Student: What surface does this nanobody cover on its target, a peptidase S24/S26A/S26B/S26C domain-containing protein from a Legionellales bacterium?

Target: MSDSVNEVPFLALIGNSTVNSAIEYVETSVDVSDNAFAVKAENDAFEPVISKDCTLIVEPNAELKEQSFAVIEHGGKQGIYFVKQNDAQEYIVTSNFVDNQYSKLMDESTIKGMVVQVKRLLDQ

Starting nanobody: QVQLVESGGGSVQAGGSLRLSCAASGSTSIILLSGWFRQAPGKEREGVAALVYLSGNTYYANSVKGRFTVSLDNAKNTVYLQMNSLKPEDTALYYCAAAQYSDDGFLRPDQYQYWGQGTQVTVSA

The predicted pose of the binder on its target:
């Protein structure tokens, strides 16, 4: 056993509030802060990289970086986005790999954290 | 649908260095975990190093900590193992491995779906 193990709570992405009471926890041995959380990938927007029903470990203290996934809040709604840099080294994001339409990150958007681990379906 | 090819093995005197490469092809966008394993004759295959793609976290067997470094070049879909201060005990067939998911247990062989053919590293006294 070479790795430490943390527990992080599952949070729902939809809406402008999260309910933490009676929530499930998931273990991770990736280095995360006390504010880390898990979300479920509820669709196939990012297939084949992220399969539906995978568990995503999210780190709020991680800095934004390209070729990674972020949870972003905009207009009171949260979603999973893939992050790239354009030729001008500006961050651009997309909500799916189907149409691959990228837009610049809006000033009023809040980065809730970066995805640091993708885990298979957990036993439920 | 992922193919892995190791290169960079060879013979070196103790105290020397080698860099192994693991080139991935095929459906490489699905890879979120890479690892290096080794097997000496008559011994079990053992985990050497692992890299979790999204976190950037790296993990090492105690026997190689401080001497070996795993890294990733995304543009080339290539994972490297830099091996410094090599010892005769490091002599083995080295394998790279990859997985779509980055479940915990990163140095365990059963966490990996795709495997290379191996490259021989021989360290002479």
């Amino acid at each position: 056993m070479s790795d430490s193990v943390n527990e992080v709570p599952f949070l729902a992405l939809i809406g402008n509030s999260t309910v933490n009471s009676a929530i499930e926890y998931v273990e991770t041995s990736v280095d995360v802060s006390d504010n880390a959380f898990a979300v479920k990938a509820e669709n196939d927007a990012f297939e084949p990289v992220i399969s539906k029903d995978c568990t995503l470990i999210v780190e709020p203290n991680a800095e934004l970086k390209e070729q990674s996934f972020a949870v972003i809040e905009h207009g009171g709604k949260q979603g999973i986005y893939f992050v790239k840099q354009n030729d001008a080294q500006e961050y651009i994001v997309t909500s799916n790999f189907v149409d691959n339409q990228y837009s610049k990150l809006m000033d009023e958007s809040t980065i809730k954290g970066m995805v640091v681990q993708v885990k298979r379906l957990l036993d439920q | 649908q992922v193919q892995l090819v190791e290169s960079g093995g060879g013979s070196v005197q103790a105290g020397g260095s080698l860099r192994l490469s693991c080139a991935a092809s095929g459906s490489t966008s699905i890879i979120l975990l890479s690892g290096w394993f080794r097997q000496a004759p008559g011994k079990e295959r053992e985990g050497v190093a692992a890299l979790v793609y999204l976190s950037g976290n790296t993990y090492y067997a105690n026997s190689v900590k401080g001497r070996f470094t795993v890294s990733l070049d995304n543009a080339k879909n290539t994972v490297y193992l830099q091996m410094n201060s090599l010892k005769p005990e490091d002599t083995a067939l080295y394998y790279c491995a990859a997985a779509q998911y980055s479940d915990d247990g990163f140095l365990r062989p059963d966490q990996y779906q795709y495997w290379g053919q191996g490259t021989q590293v021989t360290v002479s006294a």

Tutor: It lies along the target's V115 to K119 strand and reaches loops around S29, P48 and K65. Numbering is sequential along each chain, not by antibody convention. The structures and binding effects are presumably sensible guesses from prediction, but none is measured. Each round changes the baseline, the best nanobody so far.

Student: What does Q100L do in CDR3?

Tutor: It ranks level, so the baseline stays. Glutamine's hydrogen bond to the target's P48 backbone gives way to a faint touch on V49, suggesting that bond is dispensable.

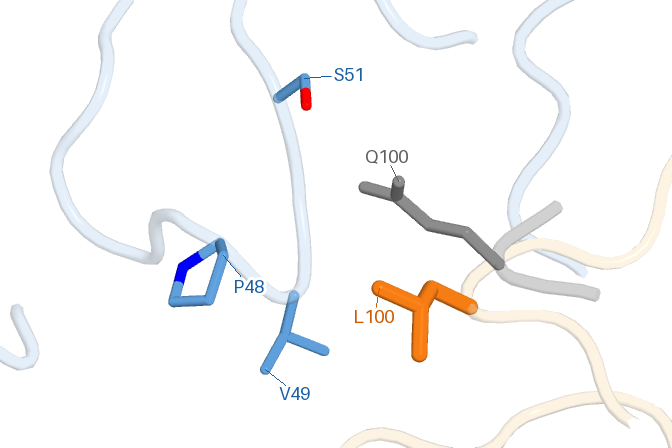
Q100L near P48, V49 and S51, with the old side chain gray, the new orange and target residues blue. Each close-up shows one of several predicted models, with close polar atoms joined by dashes; the description keeps to bonds found in a majority of the models.

Student: And Q100H?

Tutor: That ranks higher and becomes the baseline. Histidine rests against target P48 instead of hydrogen-bonding to it, while nanobody I30 gains target V49, F82 and F97. A flat ring may suit this nonpolar patch.

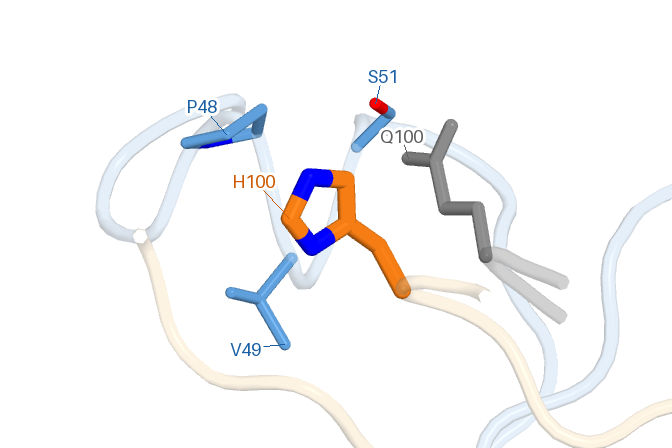
Q100H beside target P48, V49 and S51.

Student: How about S29T/L32G/S102N, across CDR1 and CDR3?

Tutor: A large predicted loss. Nanobody position 29 leaves target P48, glycine gives up leucine's hold on V49 and V118, and asparagine loses serine's hydrogen bonds to Q117 and V118. Any of these could be responsible.

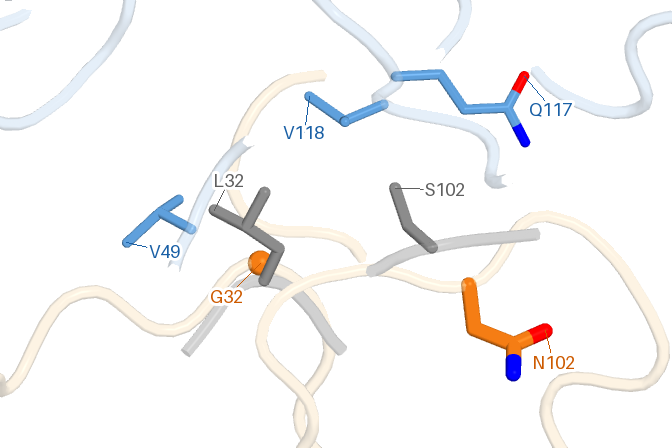
S102N and L32G with target V49, Q117 and V118.

Student: What about I30L/L54V/N57G, in CDR1 and CDR2?

Tutor: It ranks far lower. Position 30 loses target F69, the shorter valine no longer reaches S68 or V115, and glycine cannot replace asparagine's hydrogen bonds to D31. Their separate costs are unclear.

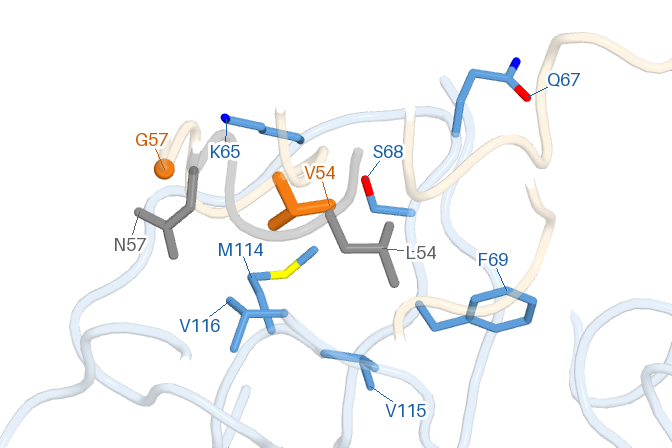
L54V and N57G, with target residues including K65, S68, V115 and V116.

Student: Y53I, in CDR2?

Tutor: It comes out ahead in the prediction and is kept. Both side chains only graze target K65, so local contacts don't explain it. Elsewhere, nanobody D103 gains target L121 while Y101 loses S51 and C54, so the benefit may be indirect.

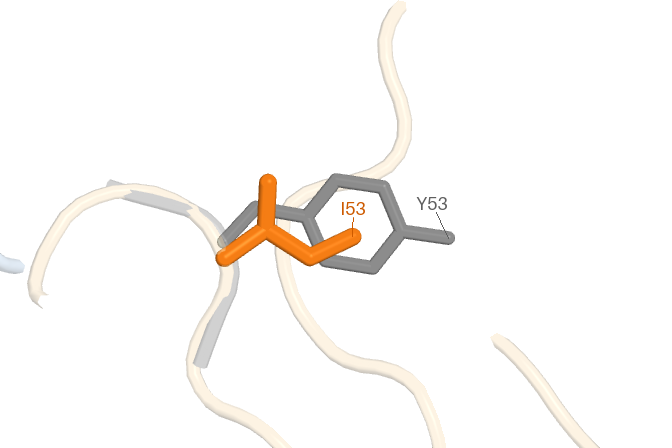
Y53I, with no target residue close enough to draw.

Student: What happens with I30M?

Tutor: A predicted loss. Methionine keeps target F97 but trades F82 for V49, and nanobody V52 and N57 lose target V30. Branched isoleucine may fit this aromatic patch better than a flexible chain.

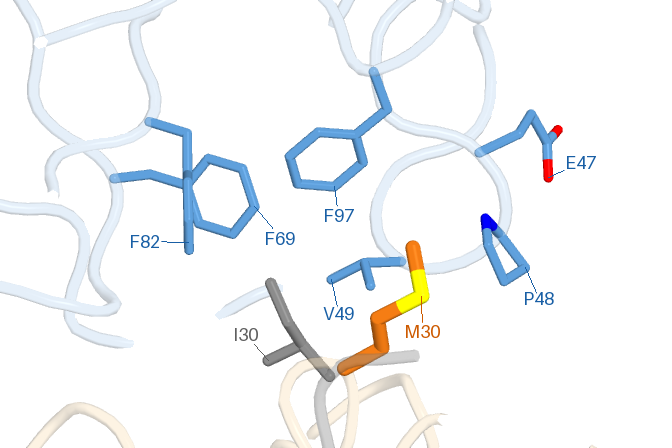
I30M among target V49, F69, F82 and F97.

Student: And S55Q/D103K/Q111Y, spanning CDR2 and CDR3?

Tutor: It ranks far lower, and the nanobody cannot be placed reliably. In the baseline, S55 touches target V30 and V116, D103 lies along K119 to L121, and Q111 hydrogen-bonds to Q124. Lysine beside positive K119 and R120 is one suspect.

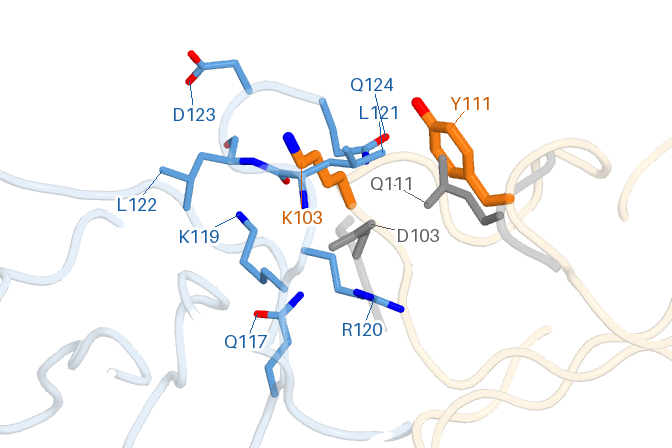
D103K and Q111Y laid onto the earlier design's pose, near target K119, R120, L121 and Q124.

Student: What does I30L do alone?

Tutor: It falls behind in the prediction. Leucine keeps target F82 and F97 and adds V49 and F69, though nanobody D103 loosens against L121. More contact need not mean a better fit; isoleucine's shape may matter.

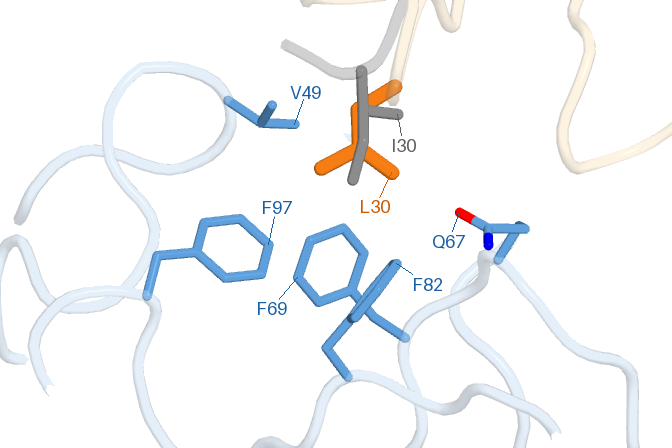
I30L with target V49, F69, F82 and F97.

Student: L54F/Y59D/Y101G, in CDR2 and CDR3?

Tutor: The predicted loss is large, with no dependable binding position. L54 normally nestles against target S68, V115 and V116, Y59 hydrogen-bonds to the S29 backbone, and Y101 leans on R120. Crowding at 54 or removing either tyrosine could explain it.

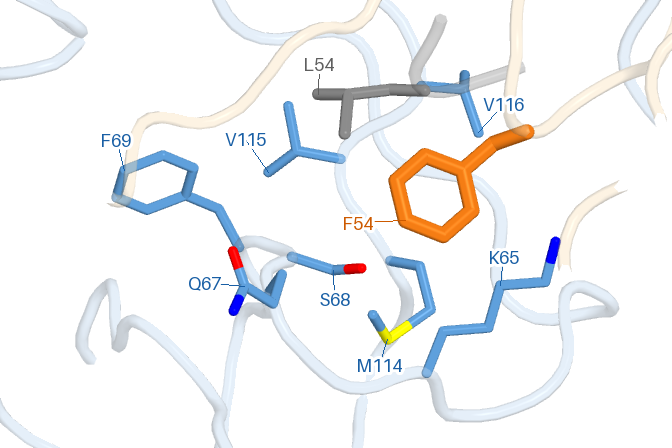
L54F near target K65, S68, V115 and V116.

Student: How does S102F fare?

Tutor: It ranks lower. The backbone bonds to target Q117 and V118 survive, but serine's hydroxyl bond to the V118 backbone goes. The ring presses on Q117, and nanobody L54 loses its K65 bond and V115 contact. A small hydroxyl seems to suit this strand better.

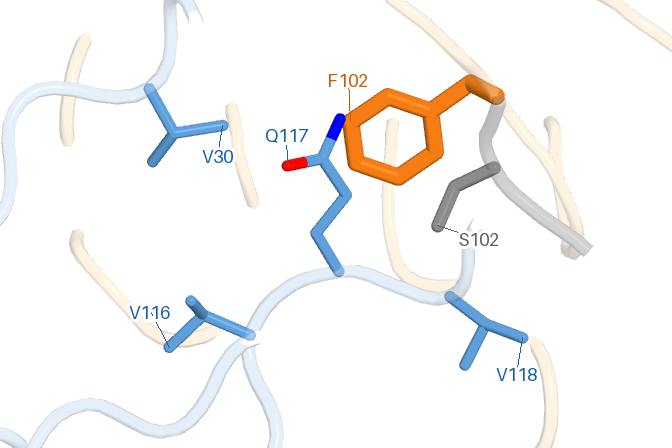
S102F beside target V30, V116, Q117 and V118.

Student: And the consecutive changes S102Y/D103S/D104S?

Tutor: They come out far behind in the prediction, leaving the complex's arrangement uncertain. The original stretch hydrogen-bonds to target Q117, V118, R120 and L121, and D104 forms a salt bridge with K119. Added bulk and lost charge are both plausible causes.

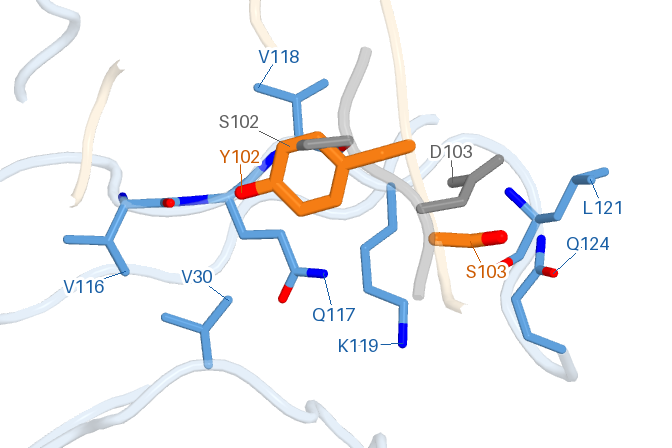
D103S and S102Y laid onto the earlier design's pose, near target Q117, V118, K119 and L121.

Student: What about A99S/D103N/D110E, all in CDR3?

Tutor: A predicted gain, and all three join the baseline. Positions 99 and 110 make no lasting target contact before or after. Asparagine keeps target K119 and R120, including the R120 backbone bond, but loses L121. The contacts neither explain the gain nor single out a change.

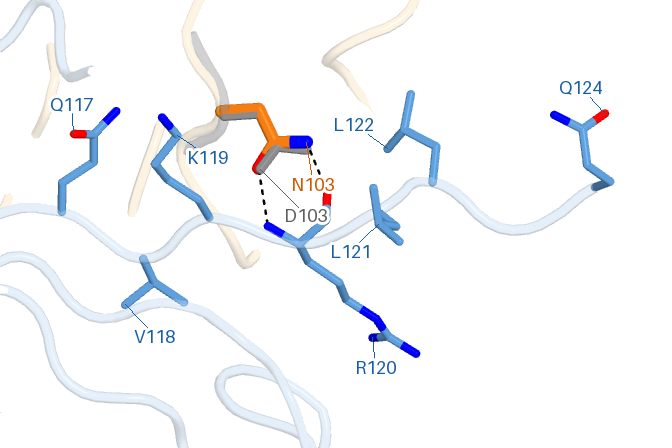
D103N alongside target K119, R120 and L121.

Student: D104L?

Tutor: It ranks far lower, with no trustworthy placement. Aspartate touches target T28, hydrogen-bonds to Q117 and the S29 backbone, and pairs with K119's charge. Leucine's side chain can make none of those bonds, which probably explains the drop.

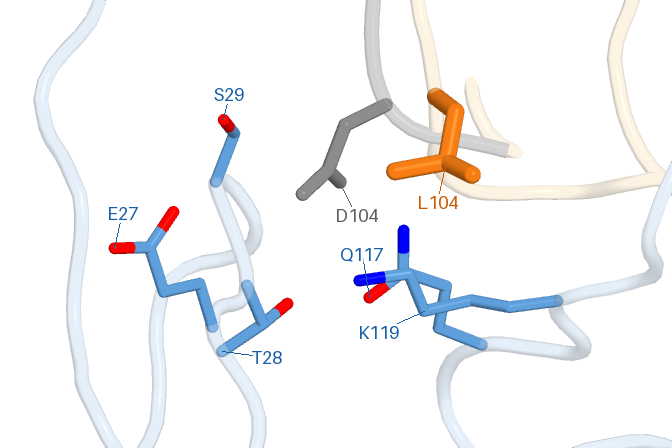
D104L laid onto the earlier design's pose, near target T28, S29, Q117 and K119.

Student: What comes of Y101F/N103D/E110L?

Tutor: A predicted loss. Phenylalanine keeps target R120 but exchanges V118 and L122 for V49 and C54. Aspartate adds a salt bridge to R120, which leucine just brushes. The new charge pair does not rescue the combination, and blame can't be assigned.

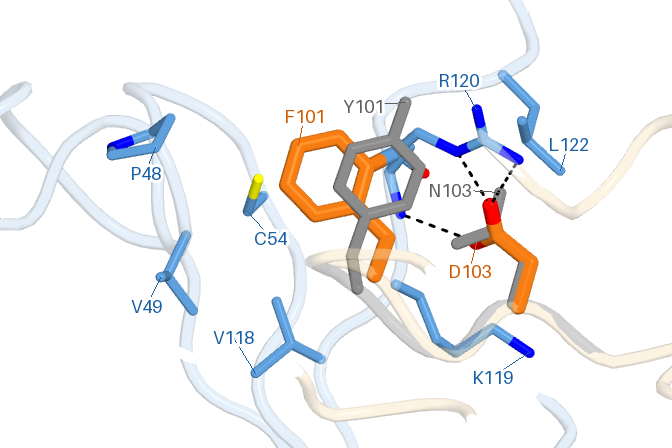
N103D and Y101F with target V49, C54, V118, R120 and L122.

Student: And D104E?

Tutor: It ranks about even, so aspartate stays. Glutamate preserves the bonds to target S29 and Q117 and the K119 salt bridge, although nanobody F106 loses V30. Given leucine's result, the carboxylate seems to matter more than length.

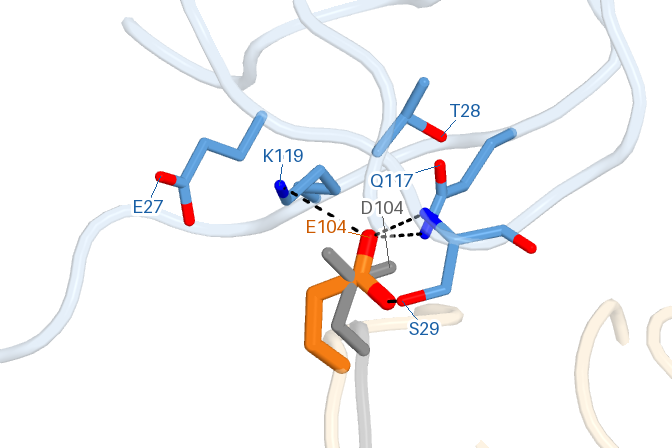
D104E with target T28, S29, Q117 and K119.

Student: N57W, in CDR2?

Tutor: It comes out behind in the prediction. Tryptophan still touches target D31 but loses asparagine's hydrogen bonds to its side chain and backbone. This acidic spot appears to prefer a compact polar partner.

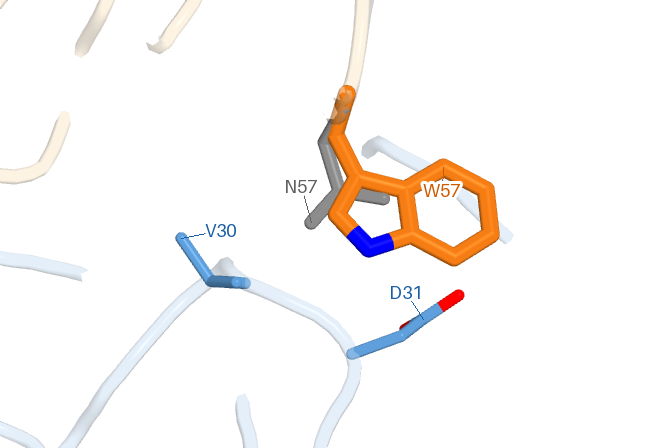
N57W next to target V30 and D31.

Student: What does H100D do?

Tutor: It ranks lower. Aspartate forms a salt bridge with target R120 but abandons P48 and V49, and nanobody Y101 loses V118. The charge pair apparently cannot repay that nonpolar contact.

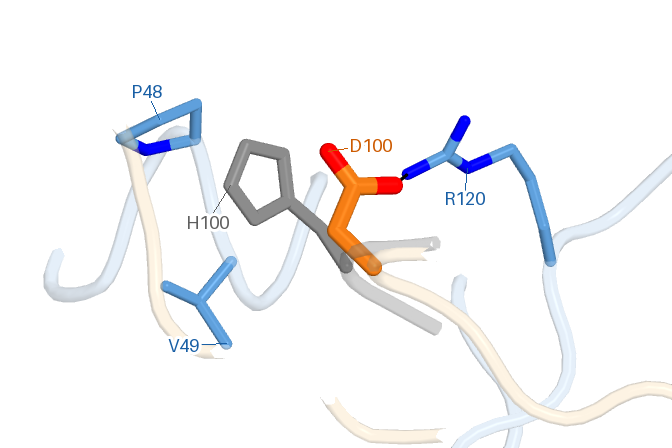
H100D with target P48, V49 and R120.

Student: Which design is best overall?

Tutor: The one carrying Y53I/A99S/Q100H/D103N/D110E, which ranks far higher than the start and has a confidently predicted interface.

Final nanobody: QVQLVESGGGSVQAGGSLRLSCAASGSTSIILLSGWFRQAPGKEREGVAALVILSGNTYYANSVKGRFTVSLDNAKNTVYLQMNSLKPEDTALYYCAASHYSNDGFLRPEQYQYWGQGTQVTVSA

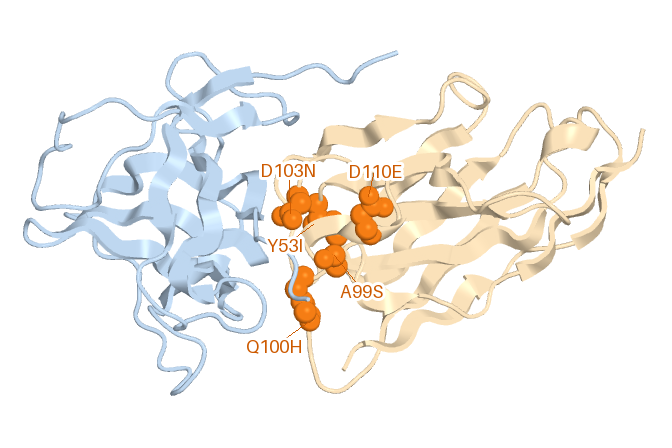
The final complex, with the target pale blue, the nanobody pale orange and side chains differing from the start as orange spheres.

Student: So what does this target want?

Tutor: The predictions favor small S102 bonding along the target's Q117 and V118, and a carboxylate at nanobody 104, aspartate or glutamate, facing S29, Q117 and K119. They favor N57 for bonding to target D31, histidine at 100 against P48 and V49, and isoleucine at 30 against F82 and F97. Isoleucine also beats tyrosine at 53, for unclear reasons.

Nanobody L32, L54 and Y101 cover nonpolar parts of the target's strand, and Y59 and N103 bond to its backbone, but none is tested alone.

The predictions argue against bulky rings at 57 or 102, leucine at 104, methionine or leucine at 30, and trading the ring at 100 for a salt bridge.